# Minibinder substitutions against a Rhodobacterales DUF2019 protein

The starting design was a 63-residue helical minibinder that lay against a largely helical surface of its target, a DUF2019 domain-containing protein from Rhodobacterales. All structures and outcomes here were predicted by computation, and none was verified by measurement.

Target sequence: MAMTAAVHPLDTQAPAFRQTMNAADRSLLEHLRVTALDCRAAARADLFEACAMLAVEKPKAREAHAKTLIRTLSQILGKAPRFHRPGVAELSFDEDWLVALSRAVRREDHDSIAFLLRSRVPQHARRSLLFLMAMVSENFRQV

Starting binder sequence: MKETIREFRELKERLAKESSPLVMSALMLTIDMLQSYIDQAEDEEDRRELKEILREVEEIYNR

The predicted pose of the binder on its target:
Amino acid sequence: MAMTAAVHPLDTQAPAFRQTMNAADRSLLEHLRVTALDCRAAARADLFEACAMLAVEKPKAREAHAKTLIRTLSQILGKAPRFHRPGVAELSFDEDWLVALSRAVRREDHDSIAFLLRSRVPQHARRSLLFLMAMVSENFRQV
Amino acid sequence: MKETIREFRELKERLAKESSPLVMSALMLTIDMLQSYIDQAEDEEDRRELKEILREVEEIYNR
């Protein structure tokens, strides 16, 4: 007998809104905002260069994976994502999308993952983006 | 595709020489990239070359 209880979490049906984010989501978003600010002068990288750079990073894995994600994201999406400055209450569309993707990854919600990736991410980059999101999200999983 | 295969071979060579703490993450990311290109490869020779590189990267990962 097969058990099918695949129910979409309510918070993954649409882009996240400001008042519904939990503390972990906010912490992840603020980390990405700070990382994007710190990387604003850095060269953007394709995934090949990003792998090479990650391999020589120092042991601060949280920062290394976030930097790798931020630096490759414009190539992955085909456009530069919009990040607000740290502390801004509103989320951009790209920030809403990233938070929604991080939630889906943490919850192993494969239907929401497929939905979120299908519209924005070329097939060759989907596994790589999910890996980076999983590594970044792992640091914000609790509470 | 030939340029992509060359880039993977160069990346594999660089990663084989690294011993930093995050080399394992870089290897996992490379494996994910290879699998994605293998799944989409239309030319059988290209697919075979990518699978060879994947096998070699997996050996580095498991060393």
């Amino acid at each position: 007998m097969a058990m099918t209880a695949a129910v979409h979490p309510l918070d993954t049906q649409a882009p996240a809104f400001r008042q519904t984010m939990n503390a972990a989501d906010r912490s992840l978003l603020e980390h990405l905002r700070v990382t994007a600010l710190d990387c604003r002068a850095a060269a953007r990288a394709d995934l090949f260069e990003a792998c090479a750079m990650l391999a020589v990073e120092k042991p601060k894995a949280r920062e290394a994976h976030a930097k790798t994600l931020i630096r490759t994201l414009s190539q992955i999406l085909g456009k530069a994502p919009r990040f607000h400055r740290p502390g801004v209450a509103e989320l951009s569309f790209d920030e809403d999308w990233l938070v929604a993707l991080s939630r889906a990854v943490r919850r192993e919600d494969h239907d929401s993952i497929a939905f979120l990736l299908r519209s924005r991410v070329p097939q060759h980059a989907r596994r790589s983006l999910l890996f980076l999101m999983a590594m970044v999200s792992e640091n914000f999983r609790q509470v | 595709m030939k340029e992509t295969i060359r880039e993977f071979r160069e990346l594999k060579e660089r990663l084989a020489k690294e011993s930093s703490p995050l080399v394992m993450s870089a290897l996992m990311l490379t494996i994910d990239m290879l699998q994605s290109y293998i799944d989409q490869a239309e030319d059988e020779e290209d697919r075979r070359e990518l699978k060879e590189i994947l096998r070699e990267v997996e050996e580095i990962y498991n060393r």

The binder's first helix placed E7, F8 and L11 against a target patch formed by F48, C51 and A52. In the following loop, binder E18, S20 and L22 met the target between L54 and A61. The second helix ran from target H65, past F131, to Q123, H124 and R127, with binder L29 and M33 making hydrophobic contacts in the middle. Each candidate was made from the incumbent, the best design at that point, and compared with it.

## 1. S36D

The first candidate, S36D, was inferior by the score, and the starting design remained the incumbent. Binder S36, in the second helix, had rested against target H124. The aspartate variant could not be placed reliably on the target, so its contacts offered no explanation.

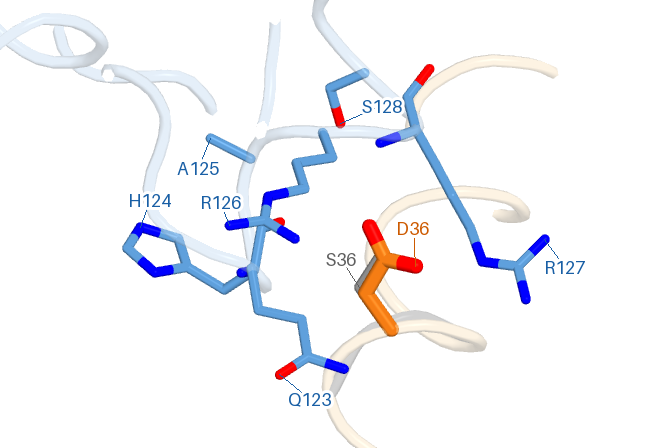
S36D laid onto the earlier design's pose, with the old side chain in gray, the new one in orange and target Q123 to S128 in blue. These views use one predicted model apiece and draw its polar contacts as dashes; the text counts only contacts that most of the models share.

## 2. A26T

A26T was predicted to be damaging and was dropped. The alanine's methyl group, on the second helix, had fitted against target L54 and A55. No dependable pose emerged with threonine, whose branched, partly polar side chain may have been too large for that spot.

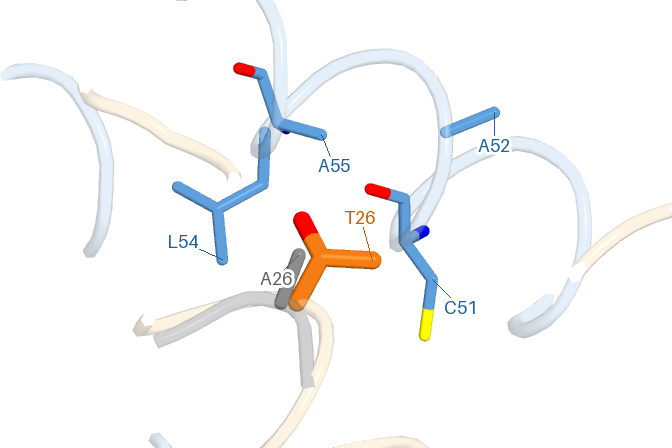
A26T overlaid on the earlier pose, beside target C51, A52, L54 and A55.

## 3. F8E

With F8E, the modelled interaction got weaker. Binder F8 in the first helix had made an aromatic contact with target F48, and the candidate's placement was uncertain without it. A carboxylate was probably a poor partner for that nonpolar ring.

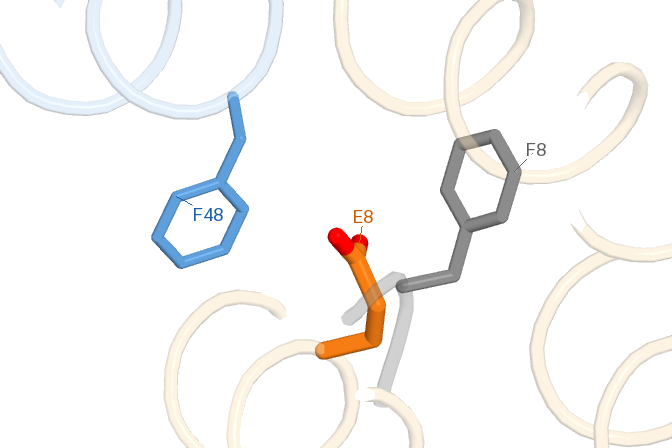
F8E next to target F48.

## 4. F8I

F8I was expected to reduce affinity, so phenylalanine stayed. Isoleucine kept the position hydrophobic but gave no convincing pose either. Taken with F8E, this suggested that the contact with target F48 depended on the size or flat shape of the ring as well as its hydrophobicity.

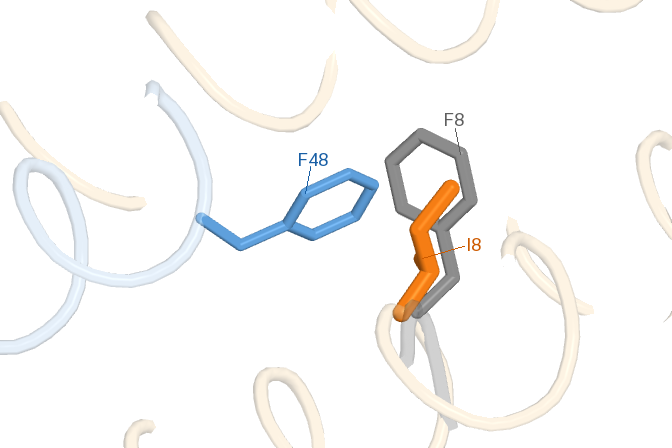
F8I superimposed on the earlier pose, with target F48.

## 5. V23F

The V23F candidate scored as inferior to the incumbent. Binder V23, at the beginning of the second helix, had only grazed target A55. Phenylalanine offered more surface, but the complex was no longer well defined, and the slight original contact did not explain the loss.

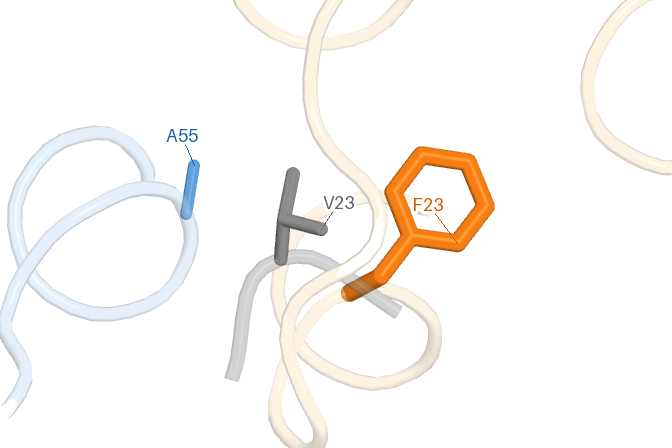
V23F near target A55.

## 6. E7R

E7R was predicted to be advantageous, and this candidate became the incumbent. Binder E7 in the first helix had leaned on target F48 while holding its negative charge close to target D46. Arginine preserved the F48 contact and formed a salt bridge with D46. The benefit most likely came from turning a repulsion into an attraction, with a side chain long enough to lie along the ring as well.

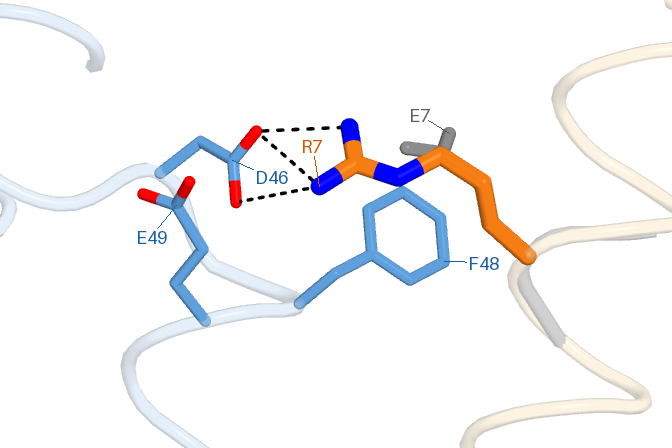
E7R with target D46, F48 and E49.

## 7. A26V

Adding A26V to the R7 design weakened the modelled interaction, and alanine was retained. Where alanine had sat against target L54 and A55, valine left the binding arrangement unresolved. Valine is shaped like threonine but has no hydroxyl, so bulk seemed a likelier shared problem than polarity.

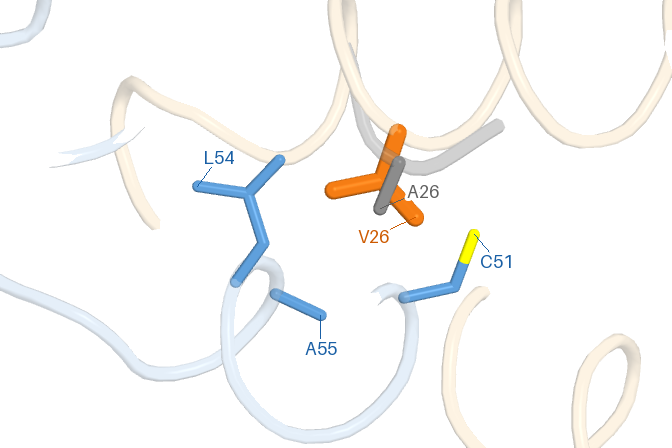
A26V facing target C51, L54 and A55.

## 8. L22K

L22K was expected to reduce affinity sharply. From the binder's loop, L22 had nestled among target L54, E57 and A61, whereas the lysine variant found no reliable position. Although E57 is acidic, the site appeared to suit a branched hydrocarbon better than a flexible, positively charged side chain.

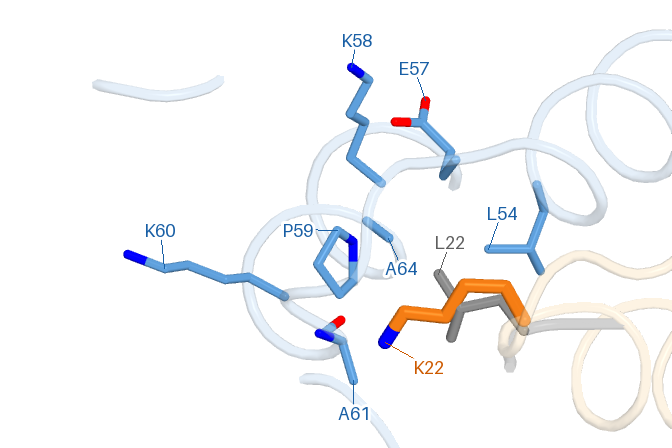
L22K laid onto the earlier pose, among target residues including L54, E57, K58 and A61.

## 9. S36D

S36D, now made in the design carrying R7, was superior by the score and was carried forward. Serine had touched only target H124. Aspartate lay against target Q123, H124 and R127, accepted hydrogen bonds from the backbone of R126 and R127, and formed a salt bridge with R127. Elsewhere, binder P21 gained contact with target P59, and binder Q35 gained a backbone hydrogen bond to target R127.

Target R126 and R127 begin a helix, where exposed backbone NH groups generally welcome a carboxylate. The same substitution had been inferior in candidate 1, which differed only in having E7. One possibility was that R7 settled the binder well enough for this geometrically demanding network to form.

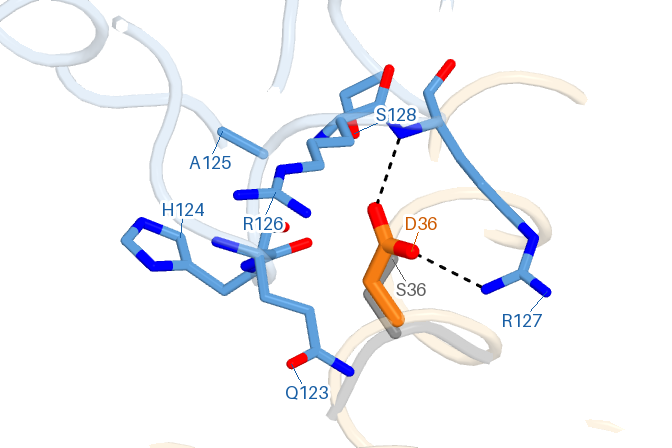
S36D beside the target stretch from Q123 to S128, including R126 and R127.

## 10. R7V

R7V was predicted to be severely damaging, and the incumbent kept R7 and D36. Arginine had bridged to target D46 and lain against F48; with valine, no trustworthy complex was obtained. A short, uncharged side chain could not supply the salt bridge, which probably accounted for much of the loss.

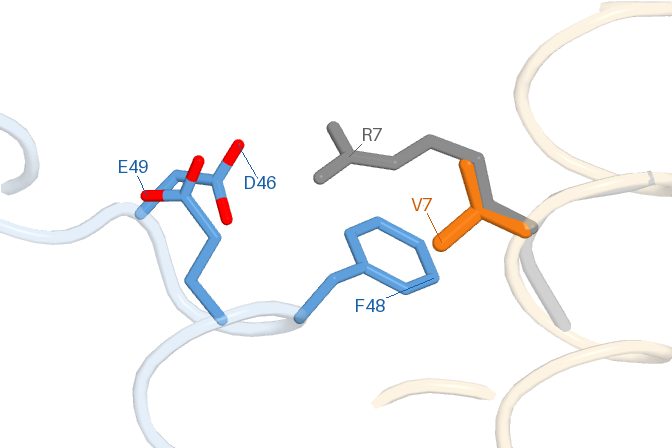
R7V overlaid on the earlier pose, near target D46, F48 and E49.

## 11. L22Q

The modelled interaction became much weaker with L22Q. Leucine's contacts with target L54, E57 and A61 gave way to an uncertain placement. Since neutral glutamine fared badly just as lysine had, the loss of hydrophobic packing seemed a better explanation than charge alone.

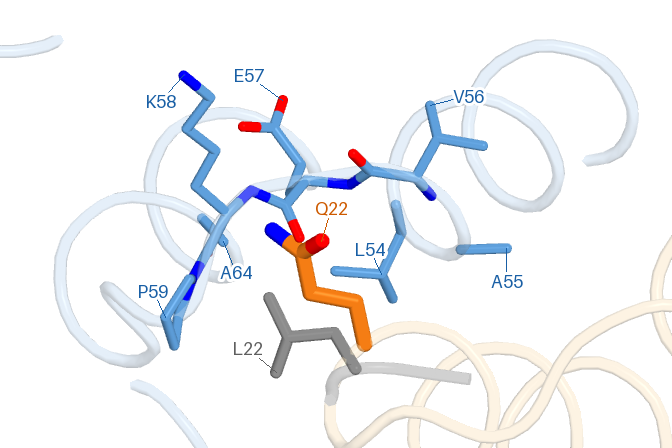
L22Q superimposed on the earlier pose, with target L54 to P59 and A64.

## 12. R7L

By the score, R7L was far inferior to the incumbent. Leucine might in principle have covered target F48 as arginine did, but it could not pair with D46, and the candidate had no settled pose. Hydrophobic character alone was apparently insufficient here.

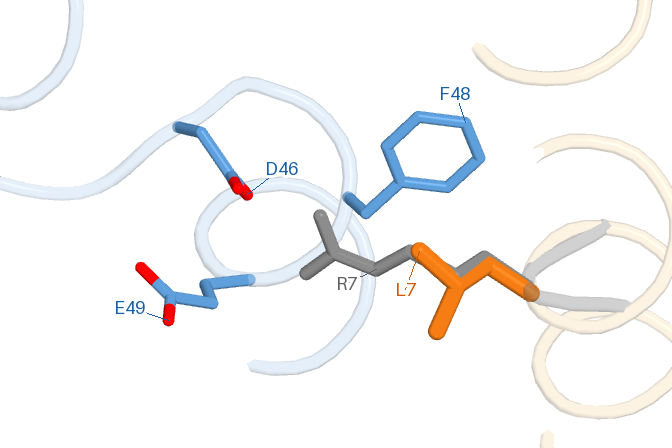
R7L placed on the earlier pose, alongside target D46, F48 and E49.

## 13. S25M

S25M was expected to reduce affinity and was not kept. Binder S25, in the second helix, had touched target H65 and hydrogen-bonded to it. Methionine lost that bond while reaching target L54, A64 and F131 in addition to H65.

Neighbouring contacts shifted too: binder E18 moved from target V56 to A55, binder L22 picked up target P59 and A64, and binder A26 lost target A55. The wider packing apparently did not make up for the missing hydrogen bond and the altered seating.

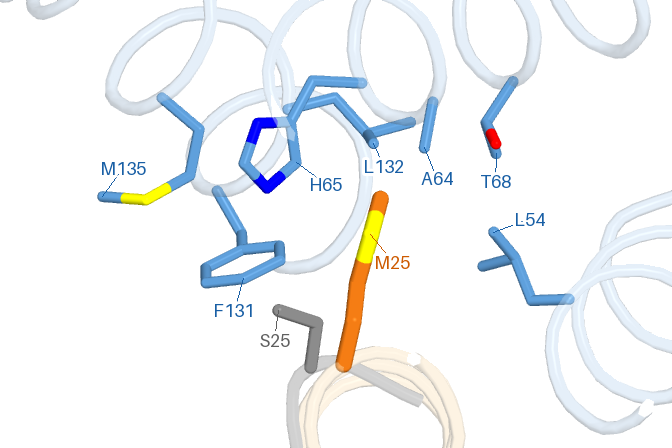
S25M among target residues including L54, A64, H65 and F131.

## 14. A26L

A26L made the modelled interaction far weaker. In the incumbent, binder A26 sat against target A55, but the leucine variant could not be positioned with any certainty. As with threonine and valine, a larger side chain probably held the two helices apart.

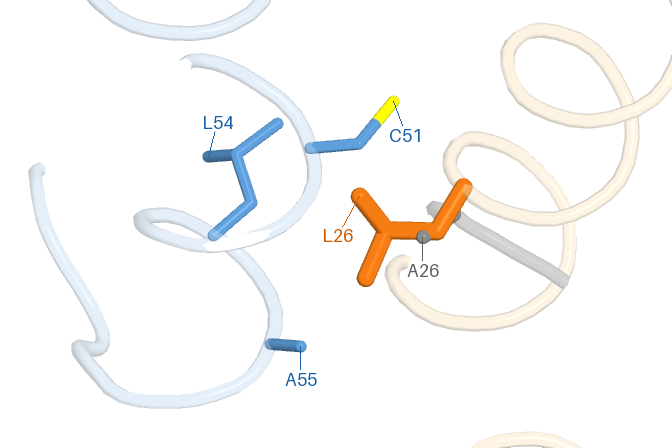
A26L opposite target C51, L54 and A55.

## 15. R7N

The prediction for R7N was that it would be highly damaging. Asparagine still touched target F48, but the salt bridge to D46 was gone. Together with the valine and leucine results, this pointed to the charge pair as arginine's main contribution.

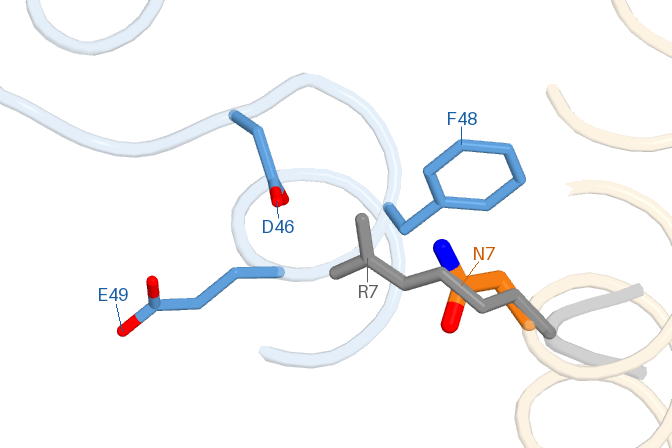
R7N beside target D46, F48 and E49.

## 16. D32Y

D32Y was expected to enhance affinity greatly, and Y32 joined R7 and D36 in the new incumbent. Binder D32, in the second helix, had rested on target R127 without forming a salt bridge. Tyrosine kept that contact and extended to target F131, while binder S25 gained contact with target L54. A broad aromatic ring can lie against both an arginine and a phenylalanine, which plausibly suited this surface better than a short carboxylate.

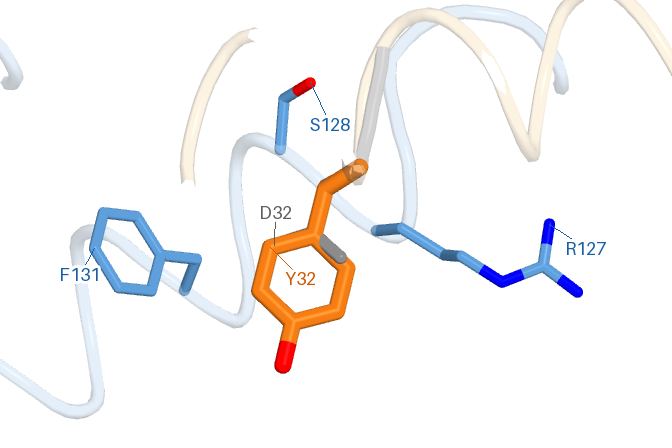
D32Y with target R127, S128 and F131.

## 17. A26Y

A26Y scored as markedly inferior, so alanine stayed. Tyrosine retained the contacts with target L54 and A55 and added C51. Binder R14 also reached target A52, and binder L22 reached target A64. However, binder S20 lost its hydrogen bond to the backbone of target A55, and L22 came away from target L54 and E57. The ring seemed to fit only by displacing the neighbouring binder loop.

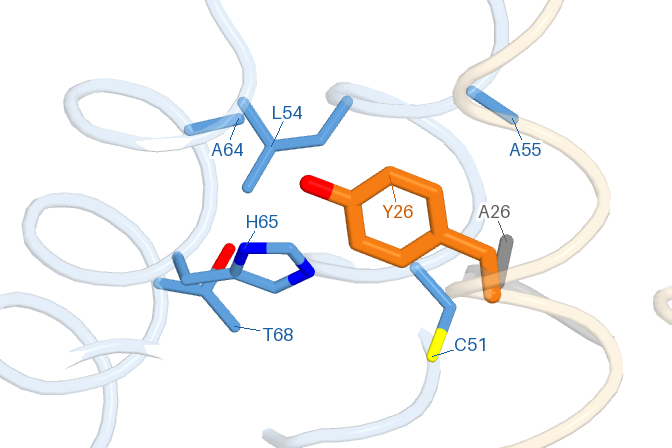
A26Y among target residues including C51, L54, A55 and H65.

## 18. D36L

With D36L, a large reduction in affinity was predicted. Aspartate had engaged the backbone of target R126 and R127 and the charge of R127, whereas the leucine variant had no clear binding arrangement. Leucine has a similar branched outline but can make neither kind of polar interaction, which was the likely cause.

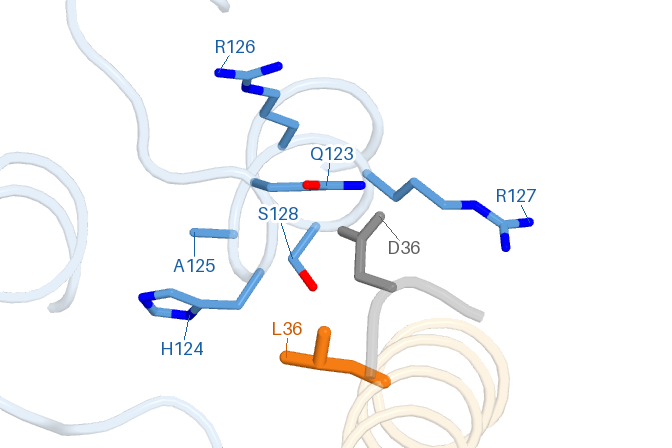
D36L next to target Q123 through S128.

## 19. M24K

M24K was predicted to be tolerated, scoring about the same as the incumbent, which was retained. Neither methionine nor lysine at this second-helix position made a persistent contact with the target, presumably why the added charge mattered so little.

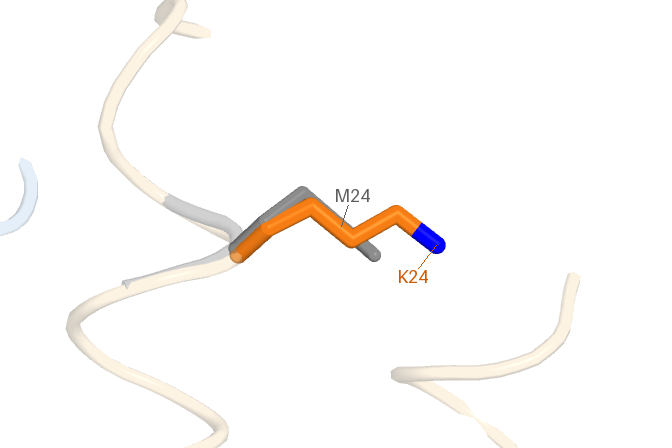
M24K, with no target residue close enough to be drawn.

## The final design

The best design was candidate 16, which combined E7R, S36D and D32Y. It was far superior to the starting design by the score, and its interface was predicted with confidence.

Final binder sequence: MKETIRRFRELKERLAKESSPLVMSALMLTIYMLQDYIDQAEDEEDRRELKEILREVEEIYNR

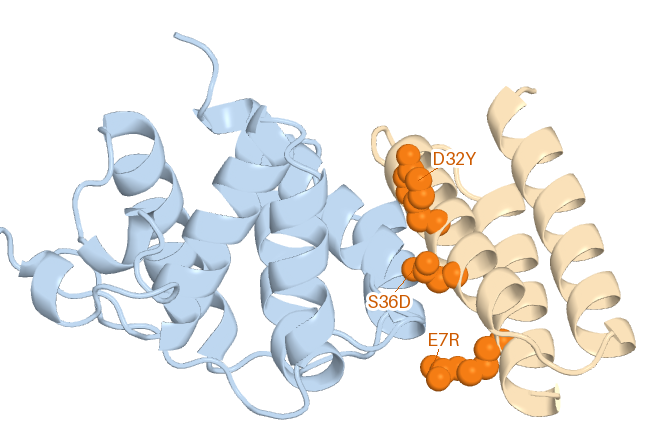
The final complex, with the target in pale blue, the binder in pale orange and the side chains from E7R, D32Y and S36D as orange spheres.

## What this target wants from a binder

The predictions favored a hydrophobic middle flanked by complementary charges. On one side, binder position 7 called for a long, positive side chain, with arginine pairing with target D46 while lying on F48. On the other, aspartate at binder position 36 engaged target R127 and the start of its helix, although it helped only once R7 was present. Nearby, an aromatic tyrosine at binder position 32 spanned target R127 and F131 and gave the largest predicted gain.

Across the rest of the site, the favored binder residues were an aromatic F8 against target F48, a hydrophobic L22 against target L54 and A61, a small S25 hydrogen-bonded to target H65, and a compact A26 against target L54 and A55. Binder L11, M28, L29 and M33 supplied further packing, and binder D39 paired with target R127, but these were never varied.

The predictions argued against acidic or neutral residues at binder position 7, losing the ring at 8, polar residues at 22, phenylalanine at 23, methionine at 25, anything larger than alanine at 26, and leucine at 36. Extra contacts were not favored when they came at the expense of an existing hydrogen bond and the close fit around it.